Shaping a nanobody against a RelE/ParE family toxin

A lysine on one of the target's helices sits in the thick of this binding site, offering both a greasy stem to lean on and a charged tip to pair with. The target is a RelE/ParE family toxin from a type II toxin-antitoxin system of Gammaproteobacteria, and the binder is a 122-residue nanobody.

The target sequence: MKHSSEFYRVEASRVFKLSTRRFRSFIEHNYSESIADKVIANIKDRIKEQLPVNPKIGPISERLLSLGVADYRQWLVDDYNLVFYKVDEANQKVELLLLMSTKQNIRKLLFEVNLLI

The starting nanobody: QVQLQESGGGLVQAGGSLRLSCTTSGFTFSIFLLSWFRQAPGEEREFVGAIRRSDGKLYYADSVKGRFTISRDNAKNTFYLQMNSLKTEDTAVYYCAATIEESDEWTVTAYWGQGTQVTVSS

Structure prediction before any mutation:
Amino acid sequence: MKHSSEFYRVEASRVFKLSTRRFRSFIEHNYSESIADKVIANIKDRIKEQLPVNPKIGPISERLLSLGVADYRQWLVDDYNLVFYKVDEANQKVELLLLMSTKQNIRKLLFEVNLLI
Amino acid sequence: QVQLQESGGGLVQAGGSLRLSCTTSGFTFSIFLLSWFRQAPGEEREFVGAIRRSDGKLYYADSVKGRFTISRDNAKNTFYLQMNSLKTEDTAVYYCAATIEESDEWTVTAYWGQGTQVTVSS
């Protein structure tokens, strides 16, 4: 099995952090605060477990590529939720870009986070 | 910050066994994952296996699965790599590493030991 030559540092962009707040609100509205807490905690654990040692776990994102954004990966982190990220091999860094439910609209979400920047 | 010290490397015949140790100190509560990597001359550093601090979940590279075992002794702040059925292709410098949770809940960084040589002779 192919692994990176070193650990990758994982960092969250400001856009990612904004998306996590909208993600929490989406889960809370459709389910509960308790479920949102559990879902987010599990996603954090999976990110920390996988991305530092297996940064290419998610394939290149066809969704973002079709929107003109190349070199980003999308990872179905559990049955329902997507993490979008970029791998910077030169600096051995993973930059987290977006957290969303598969039930959220990606175009609408990107518009909303761009307005906040 | 976290410091890591490997020990237990050496020369061993093929088919033999060796146990590596990695002692951690510093902000050990911040550690999320403890890992072993290895690097043979002229090759890239390769993941060997890991243990997650919170629940002890274990991960192994396919090339060592069934031959290598990771364990830990929390009282000694030490984790181990038990290497059995060693092959000449296991010859490498073995590094331990700790993955650290930063104050930003999404940020993960790593600290490395200095490495210990394992040489497997035929």
């Amino acid at each position: 099995m192919k692994h990176s030559s070193e650990f990758y540092r994982v960092e969250a962009s400001r856009v990612f952090k904004l998306s996590t707040r909208r993600f929490r609100s989406f889960i809370e509205h459709n389910y509960s605060e308790s479920i949102a807490d559990k879902v987010i905690a599990n996603i954090k654990d999976r990110i920390k477990e996988q991305l530092p040692v297996n940064p290419k776990i998610g394939p290149i994102s066809e969704r973002l590529l079709s929107l003109g954004v190349a070199d980003y990966r999308q990872w179905l982190v559990d049955d329902y939720n997507l993490v979008f990220y970029k791998v910077d091999e030169a600096n051995q860094k993973v930059e987290l870009l977006l957290l969303m439910s598969t039930k959220q609209n990606i175009r609408k979400l990107l518009f909303e986070v761009n307005l906040l920047i | 910050q976290v410091q890591l010290q490997e020990s237990g490397g050496g020369l061993v015949q093929a088919g033999g066994s060796l146990r590596l140790s990695c002692t951690t100190s510093g902000f050990t509560f911040s550690i999320f994952l403890l890992s072993w990597f290895r690097q043979a001359p002229g090759e890239e550093r390769e993941f060997v296996g890991a243990i997650r601090r919170s629940d002890g979940k274990l991960y192994y590279a396919d090339s060592v699965k069934g031959r290598f075992t990771i364990s830990r002794d929390n009282a000694k702040n030490t984790f181990y790599l038990q290497m059995n059925s060693l092959k000449t292709e296991d010859t490498a410098v073995y590094y331990c590493a700790a993955t650290i949770e930063e104050s930003d809940e999404w940020t993960v960084t790593a600290y490395w030991g200095q490495g210990t040589q394992v040489t497997v002779s035929s």

That lysine is K48, and the nanobody's F32, E101 and V108 gather around it. Residues are numbered sequentially along each chain, without an antibody numbering scheme. Every structure and binding outcome here is a computer prediction, not a measurement. Each mutant is compared with the template, the best design so far.

Should E101→Y be avoided? Yes, predicted binding drops. In the template, this CDR3 glutamate rests against the toxin's K48 and forms a salt bridge with it. Tyrosine removes the charge and adds a ring that may be too bulky here. The mutant cannot be placed reliably on the toxin, so that explanation is an inference.

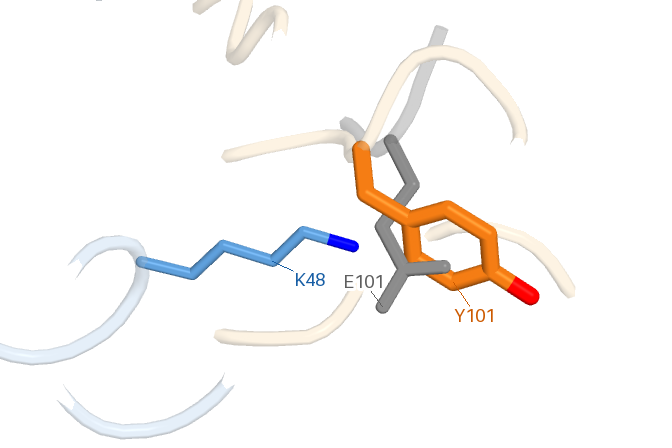
E101→Y beside the toxin's K48, with the old side chain in gray, the new one in orange and the target in blue. Throughout, dashed lines are the polar contacts of just the one model drawn; the discussion ignores those that don't recur across predictions.

Does R52→K + E101→R undermine what the template already does well? Yes, it is predicted to bind less well. R52, in CDR2, normally pairs with the toxin's E49. Lysine keeps that charge with less reach, while arginine at 101 could repel the toxin's K48. No dependable structure emerges, and either change could be responsible.

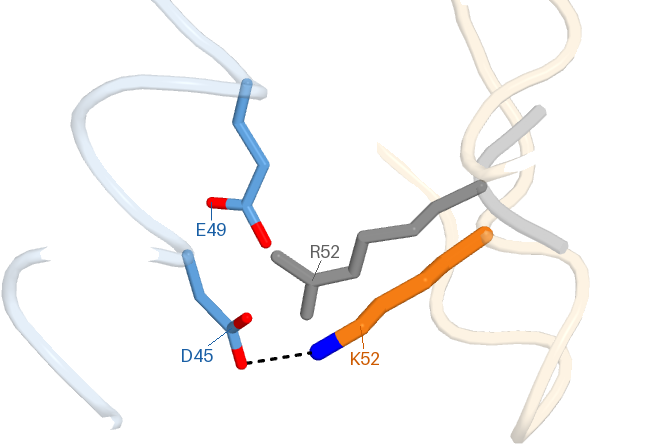
R52→K with the toxin's D45 and E49.

Is R52→L + E101→D an upgrade or a downgrade? A predicted downgrade. Leucine cannot make the salt bridge to the toxin's E49, and aspartate, though still acidic, may be too short to meet its K48 as glutamate does.

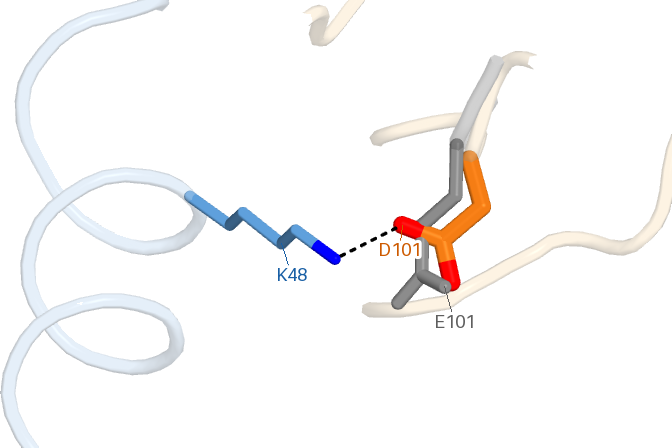
E101→D next to the toxin's K48.

With W106→T, would the complex be more or less stable? Less stable, by the prediction. This CDR3 tryptophan nestles among the toxin's A12, F16, T20, K44, I47 and L96, a largely hydrophobic pocket between helices and strands. Threonine probably leaves much of it empty.

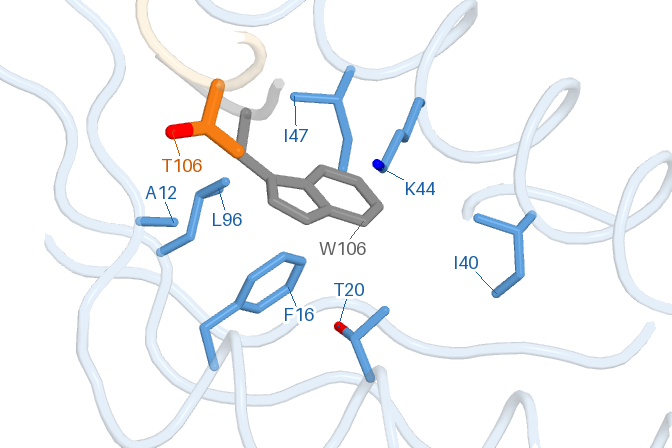
W106→T among target residues including F16, T20, I47 and L96.

Should S35→T be avoided? Not necessarily; its predicted effect is neutral. Neither side chain at this CDR1 position keeps steady contact with the toxin. The framework's W112 picks up a contact with the toxin's S4, to no evident benefit, and the template stays as it is.

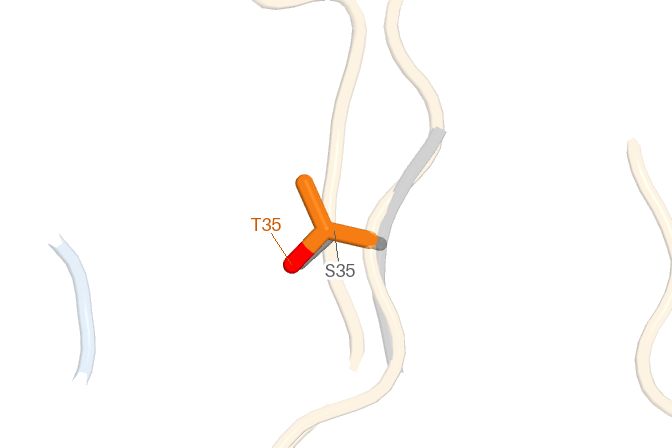
S35→T, with the old binder overlaid on the new pose and no target residue near enough to draw.

Does W106→T + T107→V undercut the template's strengths? Yes, computed binding weakens. T107, in CDR3, only grazes the toxin's V10 and E11. Swapping its hydroxyl for a methyl group does not make up for losing the neighboring tryptophan.

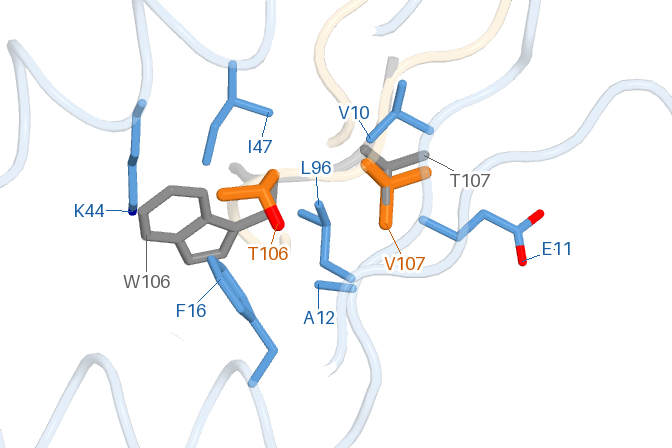
W106→T + T107→V with target residues including V10, E11, F16 and I47.

Is F32→K + W106→E a step up or down? A large step down in predicted binding. F32, in CDR1, lies across the toxin's D45, K48 and E49. Lysine might suit the acids, but it gives up the ring, while glutamate at 106 brings a charge to a greasy pocket. Burying that charge is probably costly, though the pair does not isolate it.

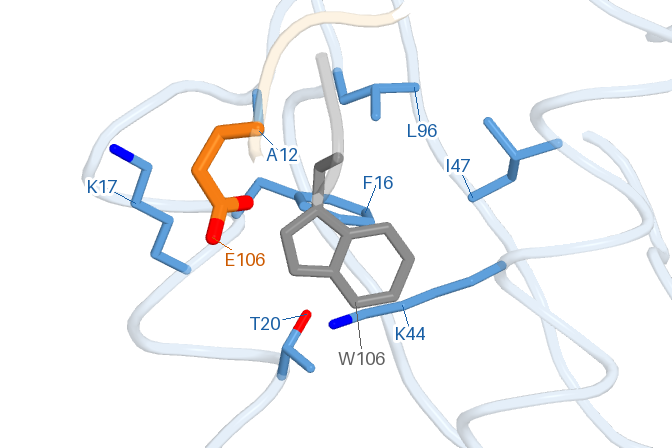
W106→E amid target residues including F16, K17, K44 and I47.

Would W106→F + V108→L make the complex more or less stable? It is expected to be less stable. V108, in CDR3, makes a backbone hydrogen bond with the toxin's V10 and fits against its V10, K48 and P52. Both changes preserve hydrophobic character, which suggests that shape matters too: phenylalanine may underfill its pocket, or leucine may crowd its own.

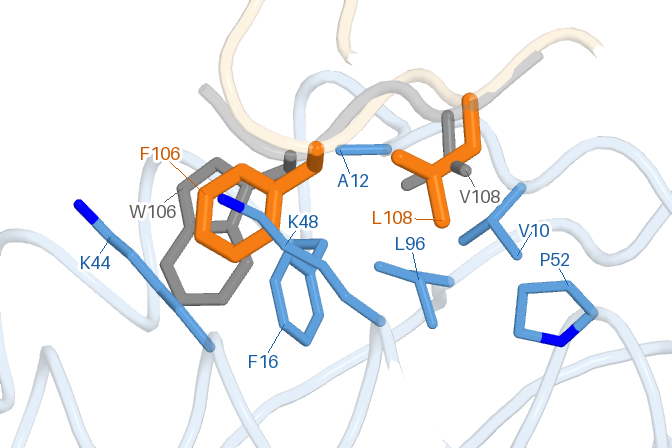
W106→F + V108→L with target residues including V10, F16, K48 and P52.

Is R52→W + Y59→W one to avoid? Yes, modelled binding falls. Both CDR2 residues hold the toxin's E49, R52 through a salt bridge and Y59 through a hydrogen bond and packing. Two bulky, uncharged indoles are plausibly poorer partners for a carboxylate.

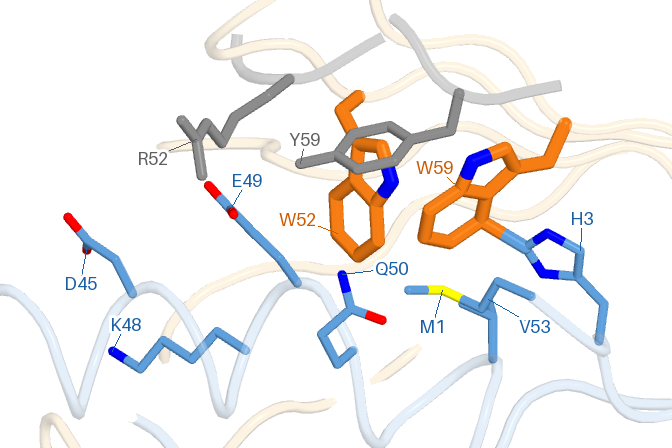
R52→W + Y59→W near target residues including D45, E49 and Q50.

Does F32→Q + T109→F work against the template? Yes, predicted binding suffers. An aromatic ring leaves position 32, where it covers part of the toxin's helix, and another appears at CDR3 position 109, where threonine only brushes the toxin's R9. This pair alone cannot separate their effects.

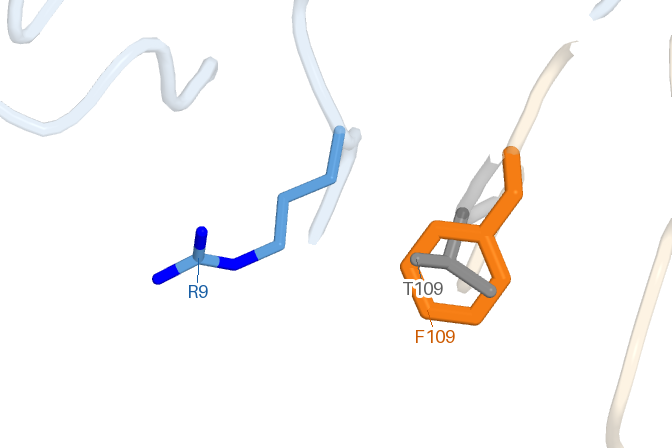
T109→F beside the toxin's R9.

Is F32→Q on its own an upgrade or a downgrade? A downgrade in the prediction, so this change is enough to do harm. Glutamine could hydrogen bond with the toxin's D45, K48 or E49, but a flat ring against their carbon stems seems to serve better.

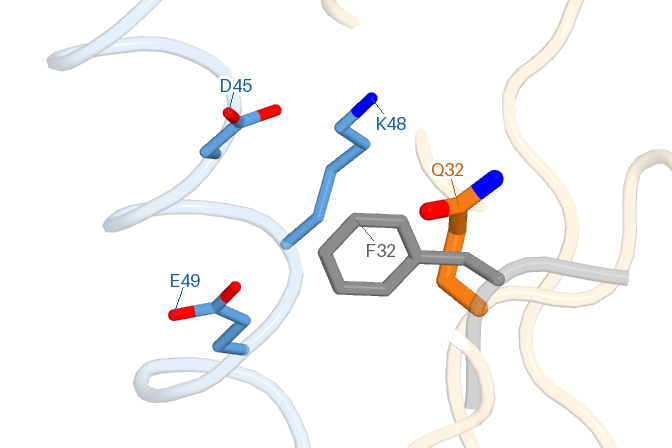
F32→Q with the toxin's D45, K48 and E49.

If Y59→V + V108→L went in, would the complex gain or lose stability? It is predicted to lose some. Valine cannot make the tyrosine's hydrogen bond to the toxin's E49, and leucine may again be too large beside its V10 and P52. With no trustworthy structure, the cause stays open.

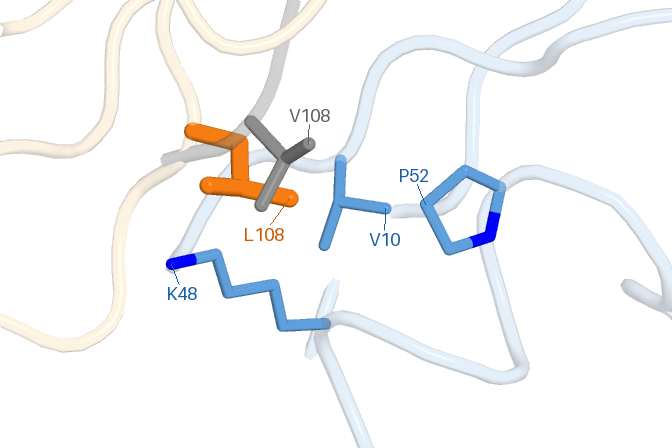
V108→L with the toxin's V10, K48 and P52.

Should T107→W be avoided? Yes, computed binding drops. Threonine has little contact with the toxin's V10 and E11 to lose, so the old contacts do not explain this. A large, rigid ring may clash with that strand or distort the loop.

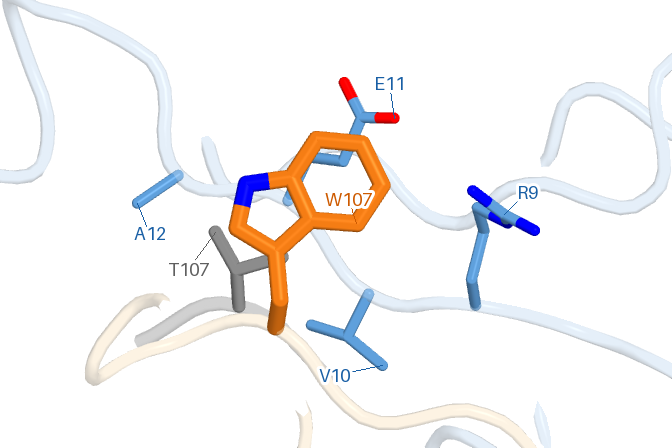
T107→W along the toxin's R9, V10, E11 and A12.

Does Y59→R undermine what the template does well? No, it builds on it, with a large gain in predicted binding. Surprisingly, the tyrosine's hydrogen bond and packing with the toxin's E49 give way to only glancing contact with E49 and Q50. Extra positive charge near an acidic patch may help, but the contacts do not account for the gain. This mutant becomes the template.

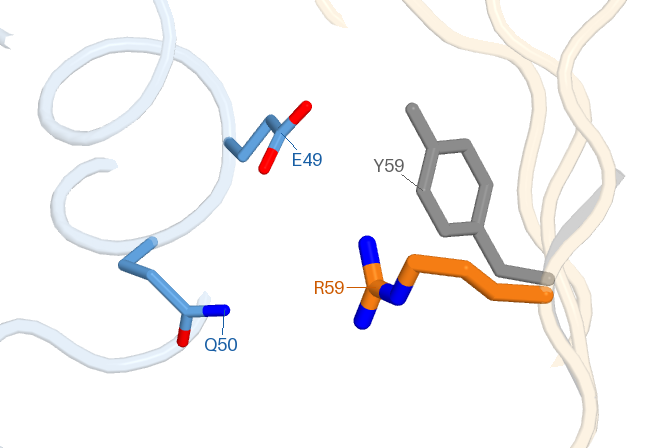
Y59→R near the toxin's E49 and Q50, with the old binder overlaid on the new pose.

Is T99→D + V108→E an upgrade or a downgrade? A steep predicted downgrade. T99, in CDR3, leans on the toxin's P52, as does V108. Carboxylates here would probably have to shed water to fit against a mostly nonpolar surface, a cost that the toxin's nearby K48 apparently cannot repay.

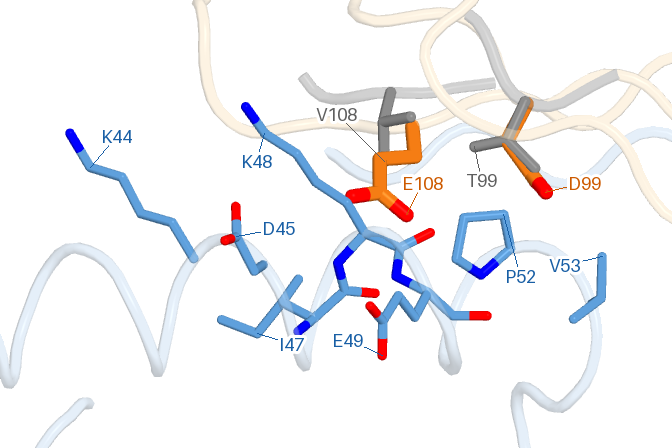
T99→D + V108→E overlaid on the template's pose, with target residues including K48, E49 and P52.

With E102→M + V108→D, would the complex be more or less stable? Far less stable, as modelled. E102, in CDR3, has only slight contact with the toxin's R9, though methionine forfeits any charge attraction to it. Aspartate in the valine's snug site is the likelier culprit, but it is not tested alone.

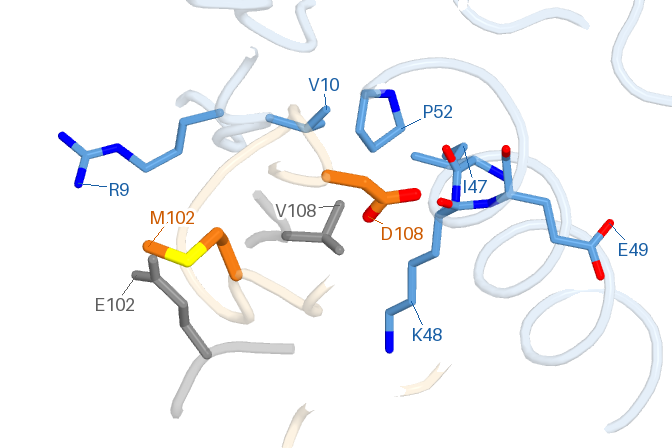
E102→M + V108→D overlaid on the template's pose, with target residues including R9, V10 and P52.

Should T99→I + A110→L be avoided? No, it boosts predicted binding. Position 99 trades contact with the toxin's P52 for its E49. Further along CDR3, leucine keeps the alanine's backbone hydrogen bond to the toxin's Y8 and its contact with P52, and also reaches V53. The added hydrophobic bulk seems to outweigh the packing that the binder's E105, V108 and T109 lose with the toxin's K44, P52 and R9, respectively. Both changes join the template.

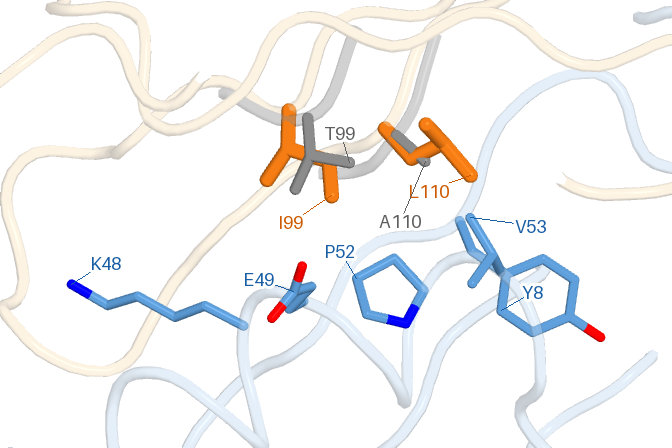
T99→I + A110→L with the toxin's Y8, K48, E49, P52 and V53.

Does E101→N + T107→M undercut the template? No, it improves on it in predicted binding. Asparagine replaces the salt bridge to the toxin's K48 with a hydrogen bond, so a charge at 101 appears dispensable in this setting. T107 by now rests on the toxin's R9, whereas methionine stretches along its V10, E11 and A12, perhaps bending where tryptophan cannot.

Elsewhere, the binder's E105 regains its packing with the toxin's K44, and L110 settles against the toxin's Y8. The binder's E102 lets go of the toxin's R9, salt bridge included, and W106 parts from the toxin's A12. Neither change can claim the credit alone, and both are carried forward.

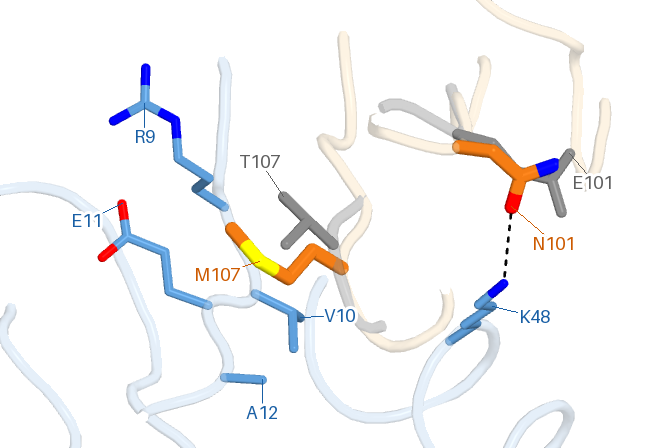
E101→N + T107→M with the toxin's R9, V10, E11, A12 and K48.

Is F32→M + T109→Q an upgrade or a downgrade? A major downgrade in predicted binding. F32 still covers the toxin's D45, K48 and E49, and T109 now sits against its F7 and R9. Methionine lacks the flat ring, and glutamine lacks the branched shape that suits threonine to a strand. Either loss could matter.

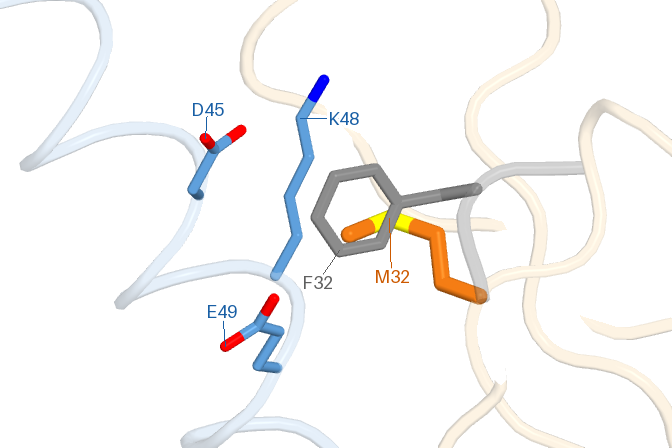
F32→M beside the toxin's D45, K48 and E49.

The best design overall carries Y59→R + T99→I + E101→N + T107→M + A110→L. It is predicted to bind far better than the starting nanobody, and its interface is modelled with confidence.

Its sequence: QVQLQESGGGLVQAGGSLRLSCTTSGFTFSIFLLSWFRQAPGEEREFVGAIRRSDGKLRYADSVKGRFTISRDNAKNTFYLQMNSLKTEDTAVYYCAAIINESDEWMVTLYWGQGTQVTVSS

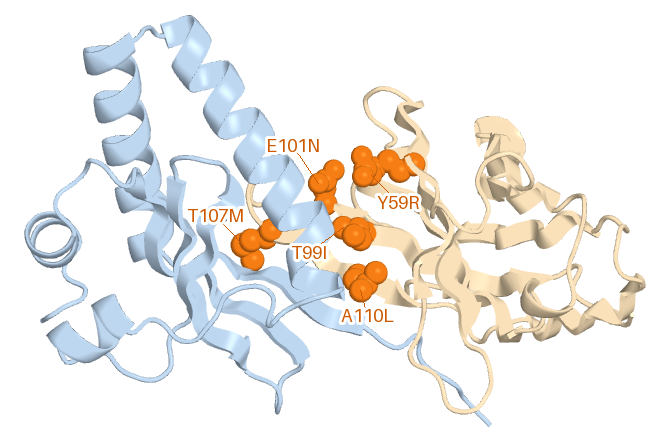
The whole final complex, with the target in pale blue, the binder in pale orange and the side chains that differ from the start as orange spheres.

The predictions favor a binder that runs along the toxin's exposed strand, with V108, L110 and W112 bonding backbone to backbone with its V10, Y8 and E6. They favor tryptophan at 106 in the hydrophobic pocket, a compact valine at 108 and phenylalanine at 32 against the helix. Aliphatic side chains at 99 and 110 and a flexible methionine at 107 also do well, though each is tested only in a pair.

Around that core, the predictions favor complementary polar groups: arginines at 52 and 59 near the toxin's E49, acids at 104 and 105 for its K17 and K44, and a modest hydrogen bond acceptor at 101 for its K48. They argue against shrinking W106, removing the ring at 32, or placing tyrosine at 101 or tryptophan at 107. Above all, be wary of acids at 106 and 108, since every mutant carrying one is predicted to bind far worse.